# Substitutions in a minibinder against an RbsD/FucU family protein

Target, an RbsD/FucU family protein from Neglectibacter timonensis: MLRHIPRNITPDLMDVLMRMGHGDEIVFGDANFPAESMGQRVVHAEGDTIENLLASILPFFPLDDYVEENAVLMSVVAGKGEEPAVWNKYRDLLERYDEEKAFTGFSFLSRQEFYARARTAVAVVATGEREKYSNIILKLGVVK

Starting binder, 68 residues: NKEDEAYLKLMIKMLREAVKKHKKDAEAGKPGGASIYANAQHLLAFFEELFAEFQVEEAKKKAKKKNN

Folding the sequences together gives this model.
Amino acid sequence: MLRHIPRNITPDLMDVLMRMGHGDEIVFGDANFPAESMGQRVVHAEGDTIENLLASILPFFPLDDYVEENAVLMSVVAGKGEEPAVWNKYRDLLERYDEEKAFTGFSFLSRQEFYARARTAVAVVATGEREKYSNIILKLGVVK
Amino acid sequence: NKEDEAYLKLMIKMLREAVKKHKKDAEAGKPGGASIYANAQHLLAFFEELFAEFQVEEAKKKAKKKNN
């Protein structure tokens, strides 16, 4: 059976991925994420969801296995909403493509901490994802 | 399908050009050149393997249509 063909990986996104080294991070921001104020480099993917982009990149994006904090989500503020179901979809994708077993669960940051971490990432991918609290940071491991 | 084929050819072409350029950068000692060269080779290998699989599947589909 033919593997998924990742047509949503644009030349601009591929260029970011090619330039990333071990320990570098990339942010996938939902439609409300302040990509232009946070990102050192912004890659535009407003026509797509974060889930679809993860499905495309994870086959060649090994997570950093030197740390636990290699897949980072933003905490839902108590009383301000429920955890989005899309986190389960991210978990399924991460577990599926994690041959080195680097993924042991999400790490959670407050909004302020998440923004601070995002400012150090090599790029922010500005997506059209509409689910609240759906932003995710991935840390790149050793490419084999 | 033809859209998948065109995409794969485009990405392979882009990655081959990147491998060539970044091999030169690595040889010239440019900062980051060796790392990007290695990443480009890895990504190229991934897309070349994917394209080969795509071509096999397309051949199987054509053989099935002929027999039906």
């Amino acid at each position: 059976m033919l593997r998924h063909i990742p047509r949503n990986i644009t030349p601009d996104l591929m260029d970011v991925l090619m330039r990333m080294g071990h320990g570098d991070e990339i942010v996938f921001g939902d439609a409300n994420f302040p990509a232009e104020s946070m990102g050192q480099r912004v890659v535009h993917a407003e026509g797509d969801t974060i889930e679809n982009l993860l499905a495309s990149i994870l086959p060649f994006f090994p997570l950093d296995d030197y740390v636990e904090e290699n897949a980072v989500l933003m905490s839902v503020v108590a009383g301000k909403g429920e955890e989005p179901a899309v986190w389960n979809k991210y978990r399924d994708l991460l577990e599926r493509y994690d041959e080195e077993k680097a993924f042991t669960g999400f790490s959670f940051l407050s909004r302020q901490e998440f923004y601070a971490r995002a400012r150090t990432a090599v790029a922010v991918v500005a997506t059209g994802e509409r689910e609240k609290y759906s932003n995710i940071i991935l840390k790149l491991g050793v490419v084999k | 399908n033809k859209e998948d084929e065109a995409y794969l050819k485009l990405m392979i072409k882009m990655l081959r050009e990147a491998v060539k350029k970044h091999k030169k950068d690595a040889e010239a000692g440019k900062p980051g050149g060796a790392s990007i060269y290695a990443n480009a080779q890895h990504l190229l290998a991934f897309f070349e393997e994917l394209f080969a699989e795509f071509q096999v599947e397309e051949a199987k589909k054509k053989a099935k249509k002929k027999n039906n």

The site combines the target's N-terminal loop (Leu2 to Ile9), a helix bearing Pro11, Met14 and Met18, and nearby Pro59, Phe60 and Val143. The binder covers it with two helices, whose acidic residues pair with target Arg3 and Arg7. All structures and changes in binding described here are computed by a model, and none was measured experimentally.

Each variant is compared with the parent, the best design up to that point. Substitutions are always in the binder.

## 1. Glu3Asp and Leu50Trp

Glu3, in the first helix, forms a salt bridge with target Arg7, and Leu50, in the second, rests against target Arg3 and Ile5. The predicted effect of replacing both is negative. Asp3 keeps the bridge, but Trp50 trades Ile5 for Pro6, and binder Phe47 and Phe54 lose target Pro6 and Leu2, respectively. The bulky indole may displace its neighbours.

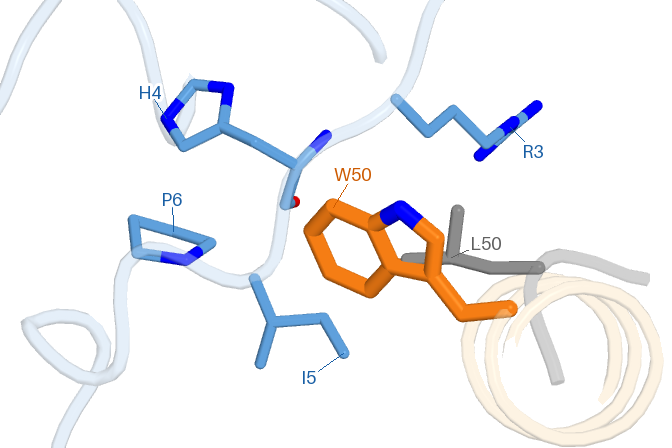
Leu50Trp beside target Arg3 to Pro6, with the old side chain gray, the new one orange and target residues blue. Each close-up shows one of several predicted models, with close polar atoms joined by dashes; the description keeps to bonds found in a majority of the models.

## 2. Tyr7Leu and Leu50Met

Tyr7, in the first helix, lies along target Ile5, Pro6 and Arg7 and hydrogen-bonds to the backbone of Pro6 and Ile9. Changing it together with Leu50 is predicted to be harmful. Leu7 reaches only Arg7, Met50 shifts from Arg3 to Pro6, and binder Glu3 loses its salt bridge. The missing tyrosine hydrogen bonds are a plausible cause.

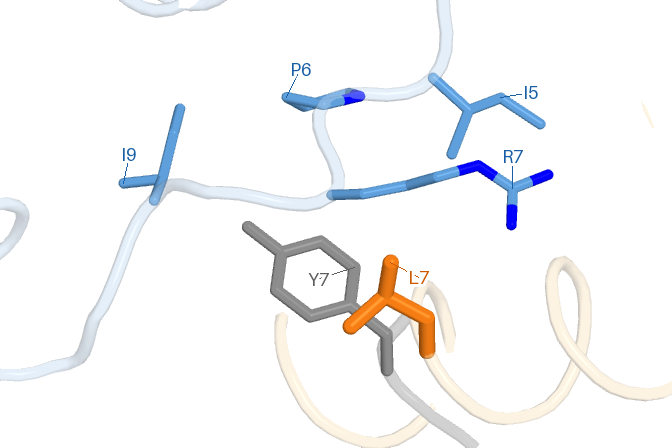
Tyr7Leu with target Ile5, Pro6, Arg7 and Ile9.

## 3. Leu50Glu and Glu57Val

Leu50 covers target Arg3 and Ile5, while Glu57, further along the second helix, only grazes target Met1 and Leu2. This variant is much less likely to bind, by the model. Val57 meets Leu2 and Glu50 pairs with Arg3, but binder Glu49 loses its own bridge to that arginine, and the Phe47 and Phe54 contacts seen to lapse in variant 1 go again. A charge probably suits this largely nonpolar patch poorly.

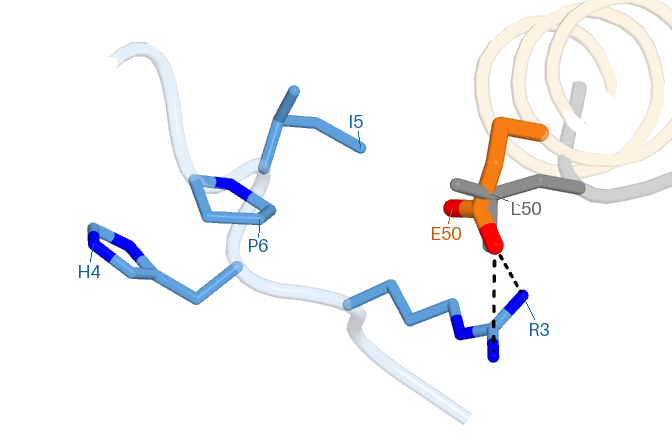
Leu50Glu with target Arg3 to Pro6.

## 4. His42Asp and Leu50Val

His42, in the second helix, touches target Val143 and hydrogen-bonds to the backbone of Lys144. Replacing it along with Leu50 has a negative predicted effect. Asp42 finds no lasting partner, and Val50 hardly reaches Arg3 and Ile5. Either shortened side chain could be responsible.

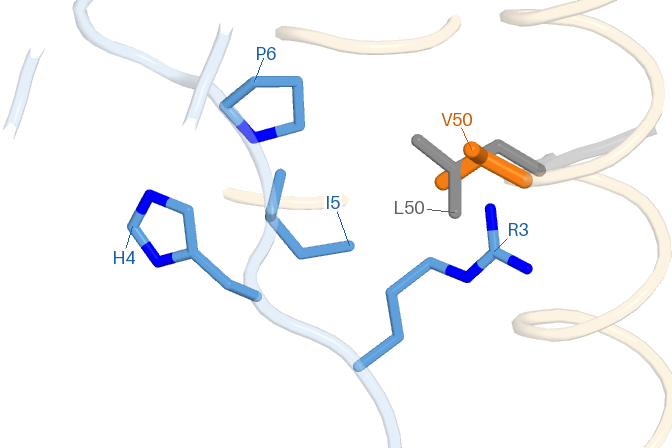
Leu50Val with target Arg3 to Pro6.

## 5. Lys30Glu and Phe54Trp

Lys30 sits in a binder loop without stable target contact, and Phe54, in the second helix, leans on target Leu2 and Ile5. The pair is predicted to be harmless, though no improvement, and is not kept. Glu30 also has no stable contact, and Trp54 retains only Leu2, suggesting some tolerance at this edge.

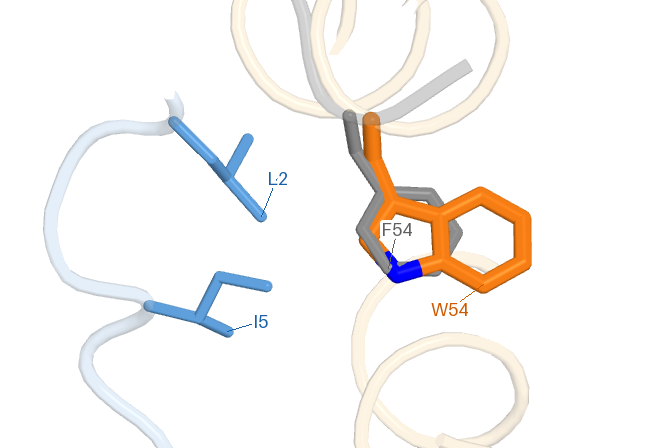
Phe54Trp with target Leu2 and Ile5.

## 6. Phe54Tyr

A hydroxyl is added to the ring that contacts target Leu2 and Ile5. The predicted effect is neutral, so the parent stays. Tyr54 merely brushes Ile5, implying that close packing here is not essential.

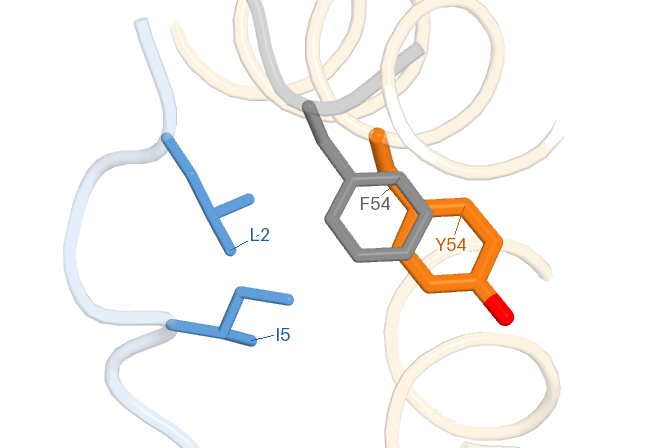
Phe54Tyr with target Leu2 and Ile5.

## 7. Leu8Ile and His42Leu

Leu8, in the first helix, contacts target Ile5, and His42 engages target Val143 and Lys144. By the model, the variant is less likely to bind. Both new residues keep the nonpolar contacts, but the Lys144 hydrogen bond disappears, as does binder Phe54's contact with Leu2. The lost bond or the branching of Ile8 may be the cost.

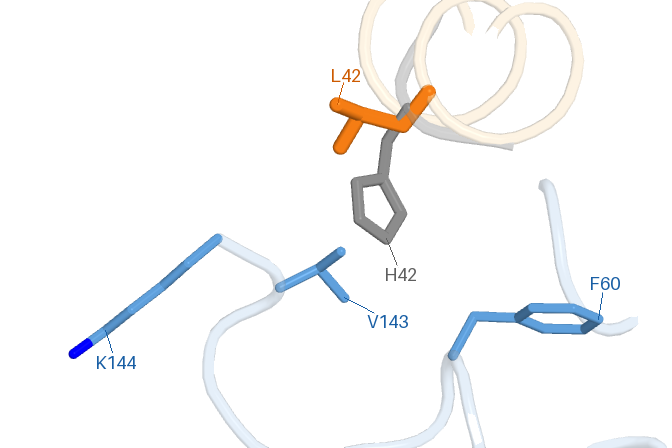
His42Leu with target Phe60, Val143 and Lys144.

## 8. Glu57Phe

Glu57 makes only glancing contact with target Met1 and Leu2. An aromatic replacement leaves the binder about as likely to bind, by the model, and is not adopted. Phe57 settles against Leu2, but added nonpolar contact there appears insufficient by itself.

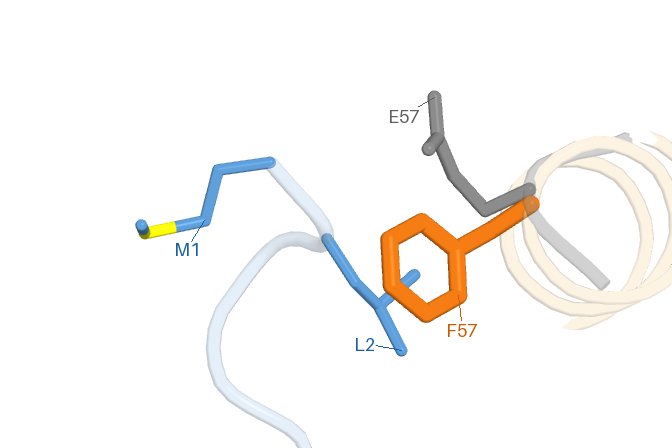
Glu57Phe with target Met1 and Leu2.

## 9. Asn39Lys and Leu50Gly

Asn39, in the second helix, touches target Met18 and hydrogen-bonds to the backbone of Met18 and Met20, while Leu50 lies over target Arg3 and Ile5. The predicted effect is strongly negative. Lys39 bonds instead to the Leu17 backbone and contacts Met18 and Val143. Gly50 holds nothing, and binder Glu53 and Phe54 lose Arg3 and Leu2. Glycine probably leaves a gap and may weaken the helix.

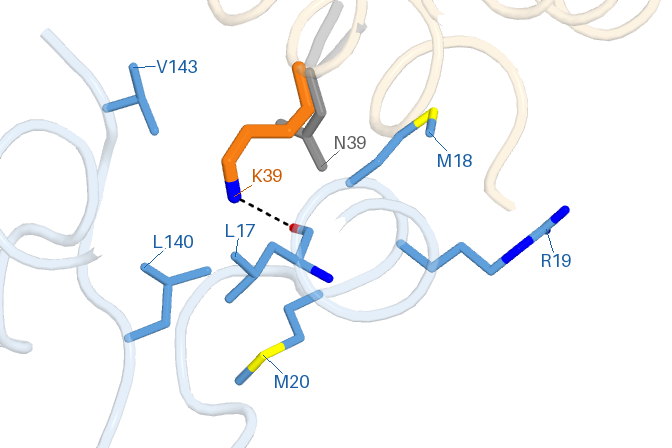
Asn39Lys with target Leu17 to Met20, Leu140 and Val143.

## 10. Asn39Lys

The amide bonded to the backbone of target Met18 and Met20 is now replaced alone. This is predicted to be harmful, though less so than variant 9, which implicates Gly50 in that larger drop. Lys39 touches Met18 and Val143 and bonds to Met20, and binder Glu57 gains a bond to the Met1 backbone. A long, charged side chain seems a poorer match for these backbone groups than a compact amide.

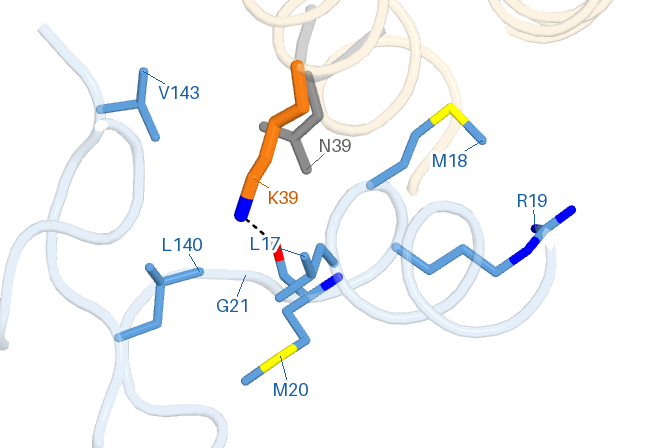
Asn39Lys with target Leu17 to Gly21, Leu140 and Val143.

## 11. Asp4Asn and Met11Ile

In the first helix, Asp4 touches target Ile5 and forms a salt bridge with Arg7, and binder Met11 meets target Met14. The variant is more likely to bind, by the model, and becomes the parent. Asn4 keeps Ile5 and now lies against Arg7 with a hydrogen bond, while Ile11 reaches both Pro11 and Met14. A snugger fit may explain the gain, but neither substitution is tested alone.

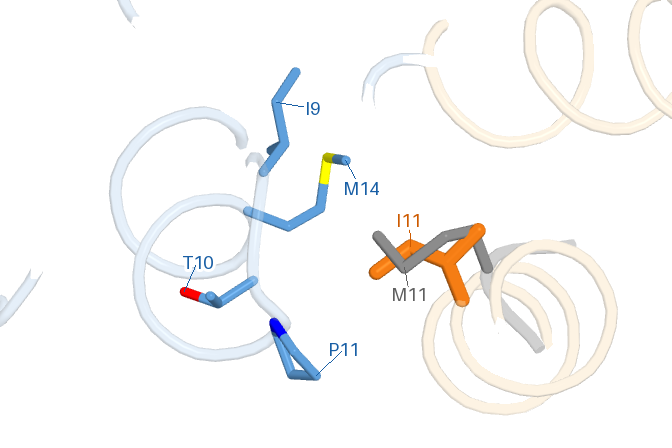
Met11Ile with target Ile9, Thr10, Pro11 and Met14.

## 12. Glu57His

In the new parent, Glu57 rests on target Leu2. The predicted effect of histidine is positive, and it is carried forward. His57 keeps the same partner, so local contacts do not explain the gain. Further away, binder Leu15 and His22 engage target Met18, and binder Ser35 bonds to the backbone of target His22. Binder Ile11 loses Pro11, and Ile36 and Asn39 lose a contact and a hydrogen bond, respectively, with Met18. The binder may sit slightly differently.

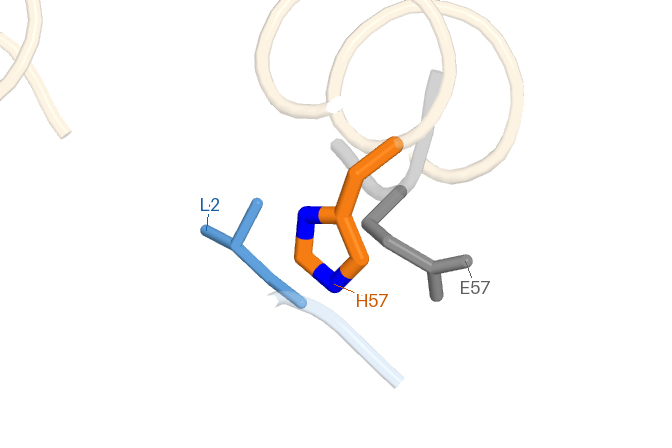
Glu57His with target Leu2.

## 13. Leu8Val

Leu8, against target Ile5, is shortened by one carbon. The change is predicted to be very harmful. Val8 still touches Ile5, but binder Ile11 loses target Met14, and binder Met14 and Leu15 lose target Met18, although Ile36 and Asn39 regain their links to it. Leucine may set the position of the first helix, which would also fit the result with Ile8 in variant 7.

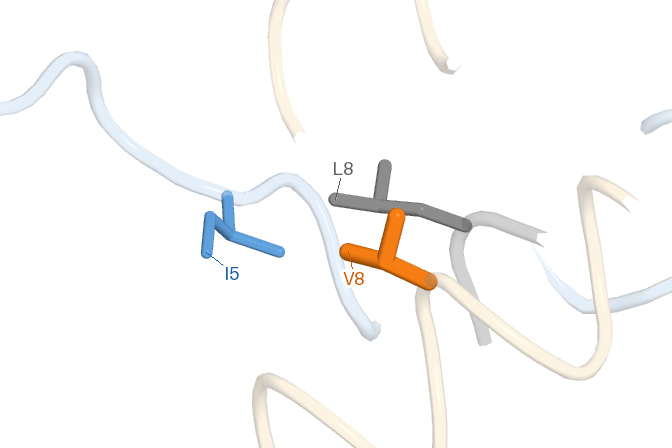
Leu8Val with target Ile5.

## 14. Asn39Val

Asn39 now hydrogen-bonds to the backbone of target Leu17 and Met20 and touches Leu140 and Val143. With valine, the model finds binding far less likely. Val39 contacts Met18 and Val143, but its side chain cannot hydrogen-bond, and the bonds from binder His22 and Ser35 also vanish. As with lysine, the result suggests that the amide anchors this region.

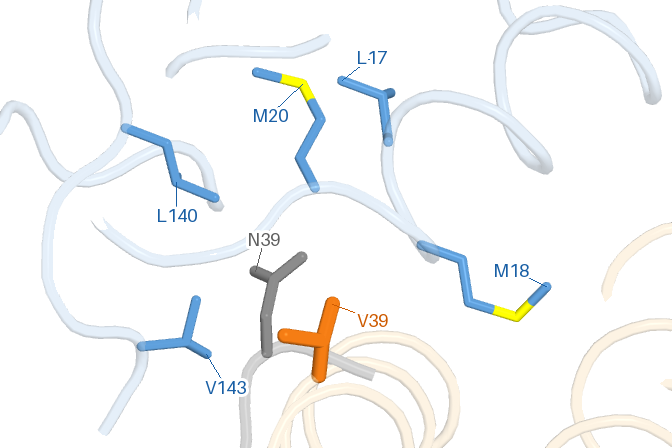
Asn39Val with target Leu17, Met18, Met20, Leu140 and Val143.

## 15. Leu10Trp and Leu15Val

In the first helix, Leu10 skims target Pro11, and Leu15 spans target Met14 and Met18. Together the substitutions have a negative predicted effect. Trp10 gains firmer contact with Pro11, but Val15 no longer reaches Met18, and binder Asn39 loses Val143. Reduced cover of Met18 is a possible cause, though the tryptophan may contribute.

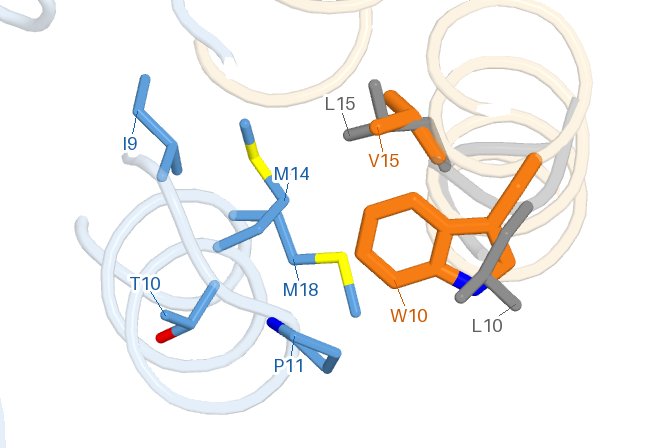
Leu15Val and Leu10Trp with target Ile9, Thr10, Pro11, Met14 and Met18.

## 16. Glu3Lys

This substitution reverses the charge of a residue paired with target Arg7. It is predicted to be harmless but no better, and the parent is retained. Lys3 still lies against Arg7, so the salt bridge appears dispensable, perhaps because binder Asn4 and Tyr7 also hold that arginine.

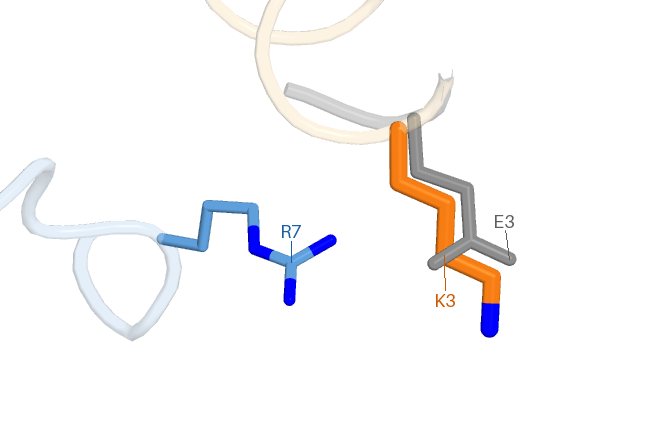
Glu3Lys with target Arg7.

## The final design

The best design is variant 12, carrying Asp4Asn, Met11Ile and Glu57His. By the model, it is much more likely to bind than the starting design, and its interface is predicted with confidence.

Final sequence: NKENEAYLKLIIKMLREAVKKHKKDAEAGKPGGASIYANAQHLLAFFEELFAEFQVHEAKKKAKKKNN

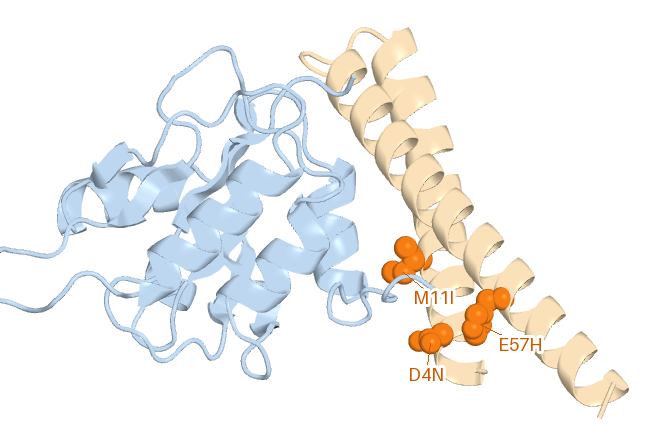
The final complex, with the target pale blue, the binder pale orange and side chains that differ from the start as orange spheres.

## What the predictions favor

Against the target's N-terminal loop, the predictions favor Leu8 and Leu50 on Ile5, with Tyr7 bonding to the backbone. The evidence is firmest for Leu8, since Tyr7 and Leu50 are only changed in pairs. Binder Ile11, Met14, Leu15, Leu43, Phe46 and Phe47 provide nonpolar cover for target Met14, Met18 and Phe60, although several are never varied. Position 39 favors a small amide that can reach the target backbone around Met20, and both variants lacking His42 fare worse.

At the edges, the predictions favor His57, and Asn4 in combination with Ile11. Position 3 tolerates charge reversal and position 54 accepts other aromatics. They argue against valine at position 8, lysine or valine at 39 and, less certainly, shrinking, enlarging or charging Leu50. A new salt bridge or nonpolar contact does not by itself ensure better predicted binding.